Student: What is the target?

Tutor: A single-strand DNA-binding protein from Nonomuraea, possibly just one domain of it.

Student: Here is its sequence: MDHNDVQLTGKLSGAPEHREMPSGDTQTAWRLVVRRPQPRPRAVVDTIRCVTYDPDVTAFVEGLASGDRMEVSGAIRCRIYGPPHAKVWRYVVEVASATRAPVPAAEAVVTC

And here is the starting nanobody: QVQLQESGGGLVQPGGSLRLSCAASGSIAELDLVGWYRQPPGKQREWVATITDEGIINYADSVKGRFAISRDNAKNTVYLQMNDLKPEDTAVYYCNAVKFGVESWGQGTQVTVSS

Co-folded model of the target and the binder:
């Protein structure tokens, strides 16, 4: 059995978007901003595209505001678009579960 | 769903120019891929040009050097500048976009190159 397991913690960026798929399923999509650990004061982030087809995860993400923190578990999916000579590869995390994550202690001390 | 509306088609003489526009209902900066396809009379739809969210552009060999795809994120519009048009370029031209794995098509605009 091949292994594909992704866990991320980060901030919701913007509002989630919903789309009807040809299958009849509703896709919920959002951006998750994940900060890289850095030994210097300058922060580097990755903006990770997340999708879900699970109504419970959709309801959870809809309950968040931009900037709220969450933890997601799921799998990375590769999508390939375009004609044979100009393929475009895009990766998303398909989220199977999500929970609220706390604000990191370092950020909380700084705001005091 | 992204709504796409093409415009700018018409009748033009060989060697002439046209600029097609594709207006999107949402932000084109968030689209993974936007492009143009065409369907010549009695033939299958064929790829013409694509542009990615990162700005990478590709063209079909038959149009390379004559057509130019571009986008204006502020206007949510993708353009296809068509120069040195030939009778073989006669087709219905379709705008196509992909966002998070969902493909959308416009209704098409007719381009006819005829003397």
């Amino acid at each position: 059995m091949d292994h594909n397991d992704v866990q991320l913690t980060g901030k919701l960026s913007g509002a989630p978007e919903h789309r009807e798929m040809p299958s009849g399923d509703t896709q919920t999509a959002w951006r998750l901003v994940v900060r890289r650990p850095q030994p210097r004061p300058r922060a580097v982030v990755d903006t990770i595209r997340c999708v879900t087809y699970d109504p419970d995860v959709t309801a959870f993400v809809e309950g968040l505001a931009s900037g709220d923190r969450m933890e997601v578990s799921g799998a990375i999916r590769c999508r390939i678009y375009g004609p044979p000579h100009a393929k475009v590869w895009r990766y998303v995390v398909e989220v199977a579960s999500a929970t609220r994550a706390p604000v990191p202690a370092a950020e909380a001390v700084v705001t005091c | 769903q992204v709504q796409l509306q093409e415009s700018g088609g018409g009748l033009v003489q060989p060697g002439g120019s046209l600029r097609l526009s594709c207006a999107a209902s949402g932000s084109i900066a968030e689209l993974d891929l936007v492009g143009w396809y065409r369907q010549p009379p009695g033939k299958q739809r064929e790829w013409v040009a694509t542009i990615t969210d990162e700005g990478i552009i590709n063209y079909a060999d038959s149009v390379k050097g004559r057509f130019a795809i571009s986008r204006d994120n502020a206007k949510n519009t993708v353009y296809l500048q068509m120069n040195d048009l030939k009778p073989e370029d006669t087709a219905v031209y379709y705008c196509n976009a992909v966002k998070f794995g969902v493909e959308s098509w416009g209704q098409g605009t007719q381009v006819t190159v005829s003397s």

Where is the site?

Tutor: Mostly on target strands rich in arginine, including R19, R31, R49, R77, R79 and R90, with Y81 and a loop carrying A86 also involved. Numbering is sequential along each chain, with no antibody scheme. All structures and binding effects here come from computed complexes and their scores, not from measurement.

Student: Trial 1 puts D32W in the binder's CDR1 and G101W in its CDR3. What happens?

Tutor: The score is about level, so the starting design remains the incumbent. W32 gives up a salt bridge to target R49 and lies against R49, R90 and V92. G101 offered only a backbone hydrogen bond to target Y81, whereas W101 touches R77, C78, R79, Y81 and V92. Added packing may offset the lost charge pair.

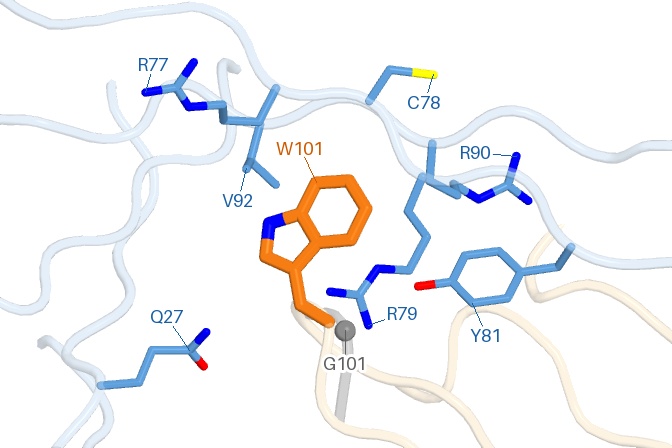
G101W is shown near target R77, C78, R79, Y81 and V92, with the old side chain gray, the new one orange and target residues blue. Throughout, dashed lines are the polar contacts of just the one model drawn; the text counts only contacts that most of the models share.

Student: What about trial 2, E30D in CDR1?

Tutor: The calculation is essentially indifferent, and the incumbent stays. Binder E30 sits near the like-charged target E17. The shorter aspartate avoids that but only grazes target R31 and R49, apparently gaining little.

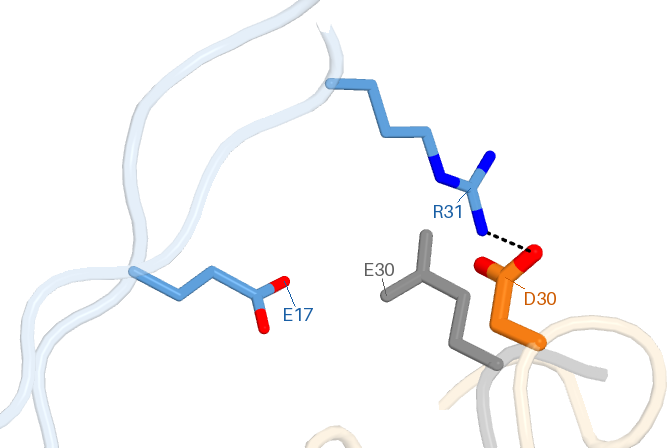
E30D is shown with target E17 and R31.

Student: Trial 3 pairs T52R with N58E in CDR2.

Tutor: That is a predicted loss. Binder T52 and N58 rest on target V88 and A86, and the mutant cannot be placed with confidence. Charges may suit those nonpolar partners poorly, but neither mutation can be singled out.

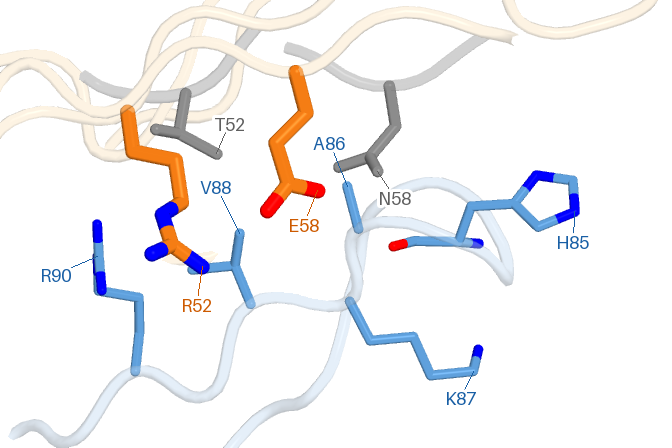
T52R and N58E are shown around target A86, V88 and R90.

Student: How does G101F in CDR3 fare in trial 4?

Tutor: It is computed to be favorable and becomes the incumbent. Replacing glycine's backbone bond to target Y81, F101 bonds through its backbone to R79 and packs against R77, C78, R79, R90, Y91 and V92. Arginine stems are hydrocarbon, so this patch can plausibly welcome a nonpolar ring. Binder E54 also gains a salt bridge to target R90, while binder F100 leaves target R19 and reaches W30.

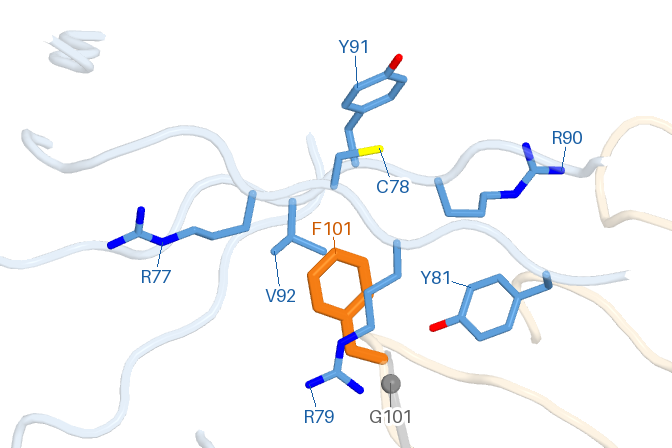
G101F is shown among target R77, C78, R79, R90, Y91 and V92.

Student: Trial 5 is K99L, also in CDR3.

Tutor: A predicted gain, and it is carried forward. Binder K99 forms a salt bridge with target E17 but also crowds the positive R19. Leucine keeps only the packing on R19, suggesting that relief from repulsion outweighs the bridge.

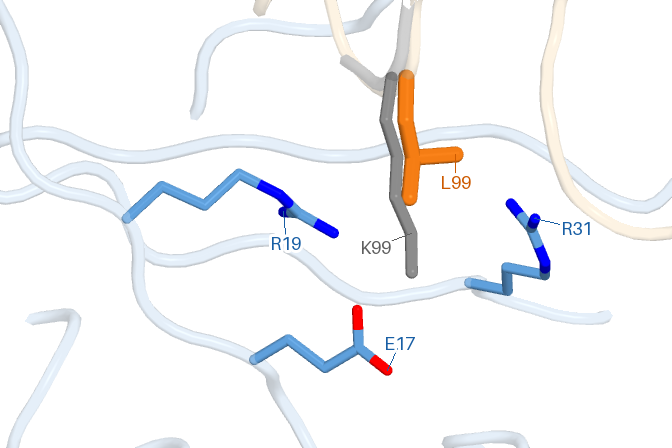
K99L is shown with target E17, R19 and R31.

Student: And V102L, further along that loop, in trial 6?

Tutor: It is inferior by the score, so valine stays. V102 touches target R19 and M21, but leucine reaches only R19. Binder D32 also loses contacts with target R49 and R90, and binder E54 its bridge to R90. The longer side chain may shift the fit.

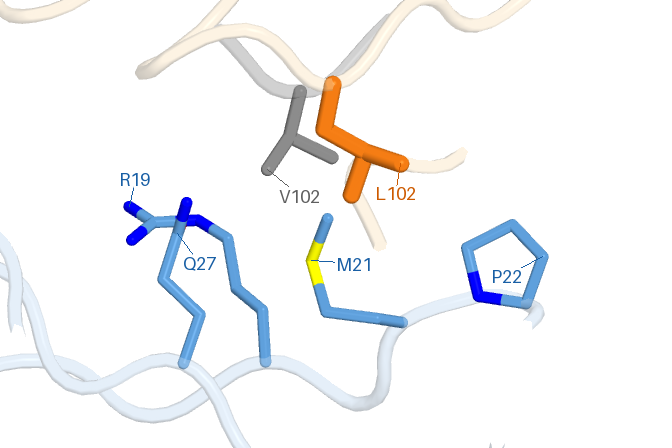
V102L is shown near target R19 and M21.

Student: Trial 7 adds a hydroxyl to the CDR3 ring with F101Y.

Tutor: The calculation disfavors it. Of phenylalanine's target partners, tyrosine retains only R79, and it touches M21 as well. Binder E30 loses a backbone bond to target R31 too. Perhaps the snug patch cannot accommodate the hydroxyl.

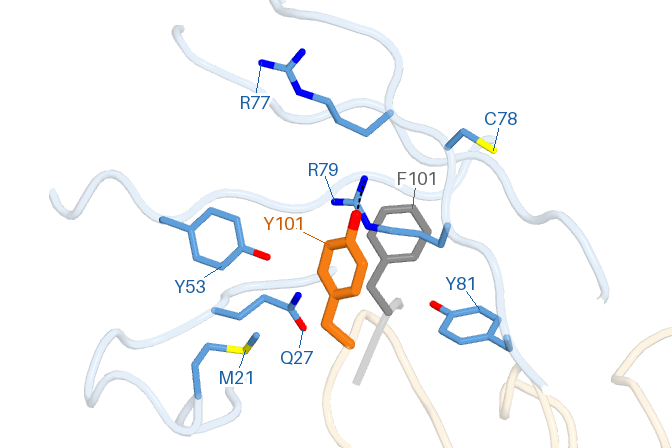
F101Y is shown with target M21, R77, C78, R79 and Y81.

Student: Trial 8 combines D53W in CDR2 with F101Y.

Tutor: The predicted loss is large, and no reliable pose emerges. Binder D53 forms salt bridges with target R49 and R90, which tryptophan cannot do. Since F101Y alone costs less, that probably adds to the damage.

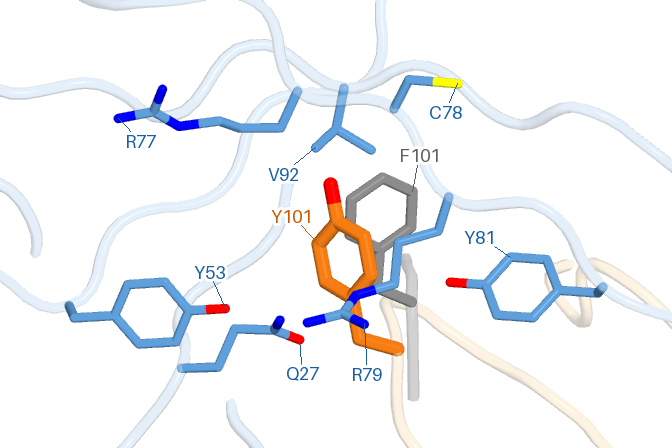
F101Y is shown near target R77, C78, R79, Y81 and V92.

Student: What does N58L in CDR2 do in trial 9?

Tutor: It is superior by the score and joins the incumbent. Both side chains contact target A86, so no new partner explains it. Leucine may simply match alanine's methyl group better than a polar amide does.

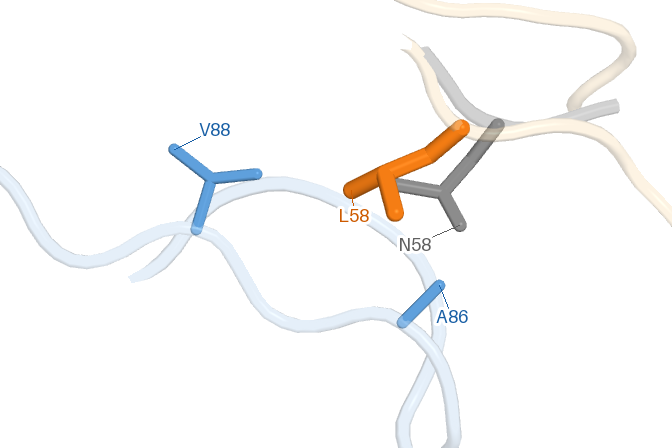
N58L is shown beside target A86 and V88.

Student: Trial 10 brings E30R in CDR1 and V98I in CDR3.

Tutor: Together they give a large predicted gain, and both are kept. Binder R30 preserves the backbone bond to target R31, sheds the repulsion from E17 and packs on R31 despite their like charges. Binder I98 touches target Y81 as valine did, and binder T52 now reaches target R90. Closer packing could be responsible, but the credit cannot be divided.

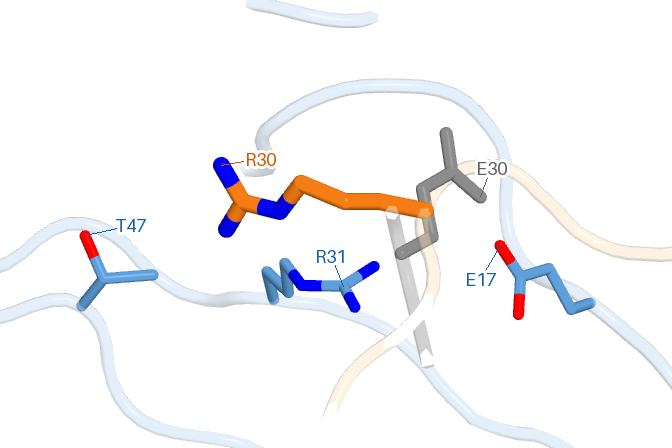
E30R is shown with target E17, R31 and T47.

Student: Trial 11 tries F101A in CDR3.

Tutor: It is computed to be strongly unfavorable, with no trustworthy pose. A methyl group cannot span the patch from target R77 to V92, which suggests the ring anchors this interface.

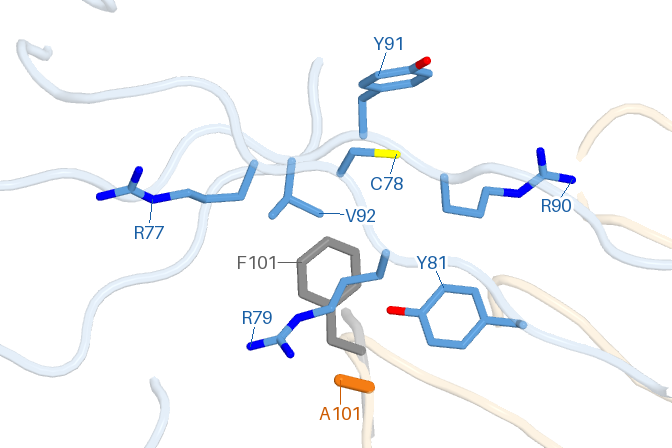
F101A is shown among target R77, C78, R79, R90, Y91 and V92.

Student: In trial 12, CDR1 takes S27D and A29V.

Tutor: The calculation favors the pair, making a new incumbent. Binder D27 keeps serine's hydrogen bonds to target H18 and R19 and adds packing on E17. Binder V29 keeps alanine's backbone bond to E17 and now lies against target A15 and E17. The extra packing may help, though neither mutation is tested alone.

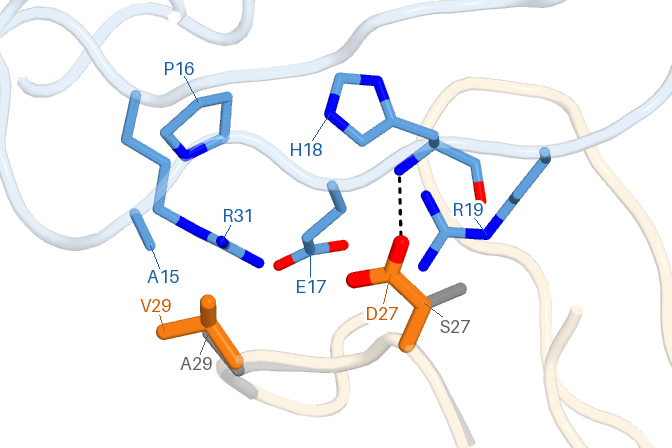
S27D and A29V are shown along target A15, P16, E17, H18 and R19.

Student: What comes of L58F in CDR2, trial 13?

Tutor: A large predicted loss. The ring touches target V88 as well as leucine's partner A86, but binder D27 loses its hold on target E17, H18 and R19. Bulk here may tilt the nanobody at CDR1's expense.

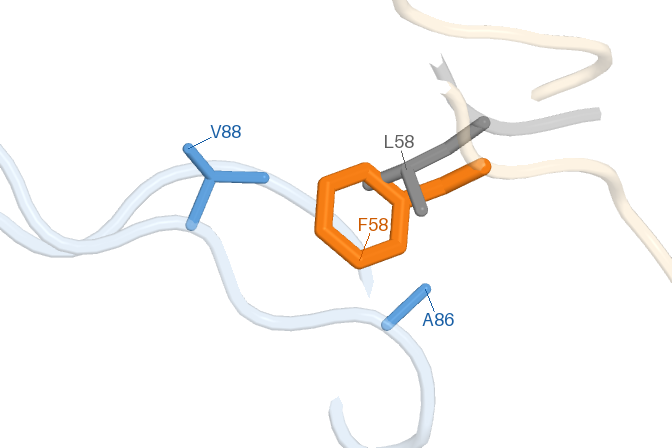
L58F is shown beside target A86 and V88.

Student: Trial 14 joins R30D in CDR1 with F101L in CDR3.

Tutor: It is far inferior by the score. Binder D30 only brushes target R31, without arginine's backbone bond. Binder L101 contacts target R79, Y81, R90 and V92 but misses R77, C78 and Y91, and binder D27 again loses its contacts. Either mutation could contribute.

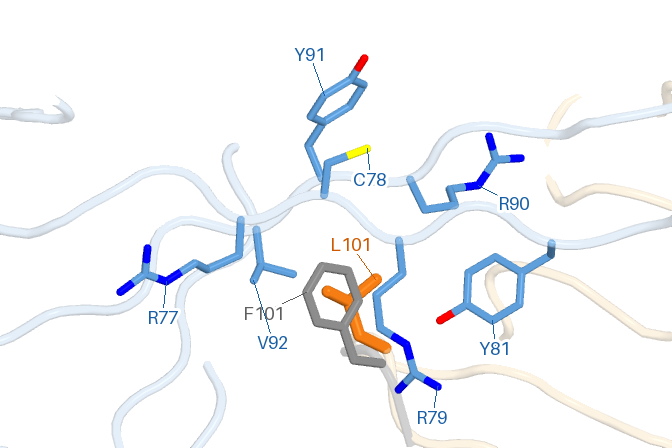
F101L is shown among target R77, C78, R79, Y81, R90, Y91 and V92.

Student: Trial 15 applies F101Y to the present incumbent.

Tutor: It is strongly disfavored by the calculation. Phenylalanine's packing gives way to an uncertain pose, so the mutations adopted since trial 7 do not seem to make room for the hydroxyl.

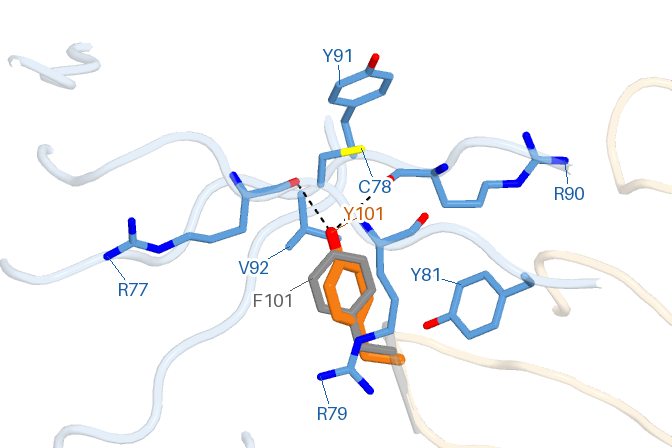
F101Y is shown with target R77, C78, R79, R90, Y91 and V92.

Student: Trial 16 has V29R in CDR1 and F101M in CDR3.

Tutor: The pair is computed to be very unfavorable. Binder M101 keeps most of the ring's partners, though not target R90. Binder R29 loses valine's hold on target A15 and E17 without finding a stable replacement, and binder D27 detaches too. That points toward CDR1, without clearing methionine.

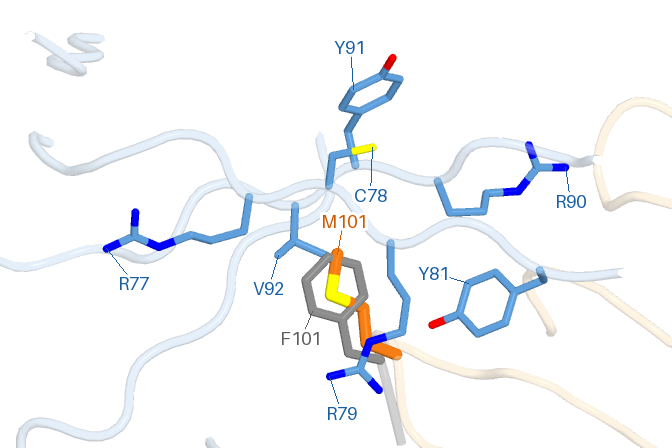
F101M is shown with target R77, C78, R79, R90, Y91 and V92.

Student: Which design is best overall?

Tutor: The one from trial 12, carrying S27D, A29V, E30R, N58L, V98I, K99L and G101F. It is far superior to the start by the score, and its predicted interface is confident.

Its sequence is: QVQLQESGGGLVQPGGSLRLSCAASGDIVRLDLVGWYRQPPGKQREWVATITDEGIILYADSVKGRFAISRDNAKNTVYLQMNDLKPEDTAVYYCNAILFFVESWGQGTQVTVSS

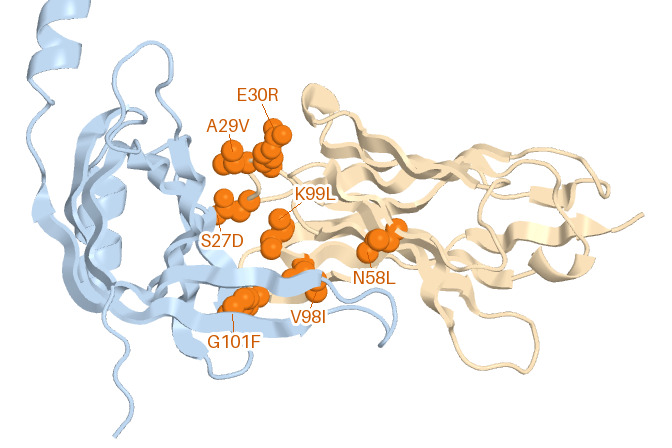
The whole final complex is shown with the target pale blue, the binder pale orange and side chains that differ from the start as orange spheres.

Student: So what does this target want from a binder?

Tutor: The predictions favor phenylalanine at binder 101, against target R77, C78, R79, R90, Y91 and V92. Around it they favor nonpolar side chains: binder L99 on target R19, V102 on R19 and M21, and L58 on A86. Binder F100 spreads over the target strands around W30 and R49, while the acidic D32, D53 and E54 pair with target R49 and R90.

Binder D27 with V29 is favored along target A15 to R19, as is binder R30 with I98, though each is supported only as a pair. The calculations argue against tyrosine or alanine at binder 101, lysine at 99, leucine at 102, phenylalanine at 58, and charging 52 and 58 together. They also warn against added local contact that costs CDR1 its hold on the target.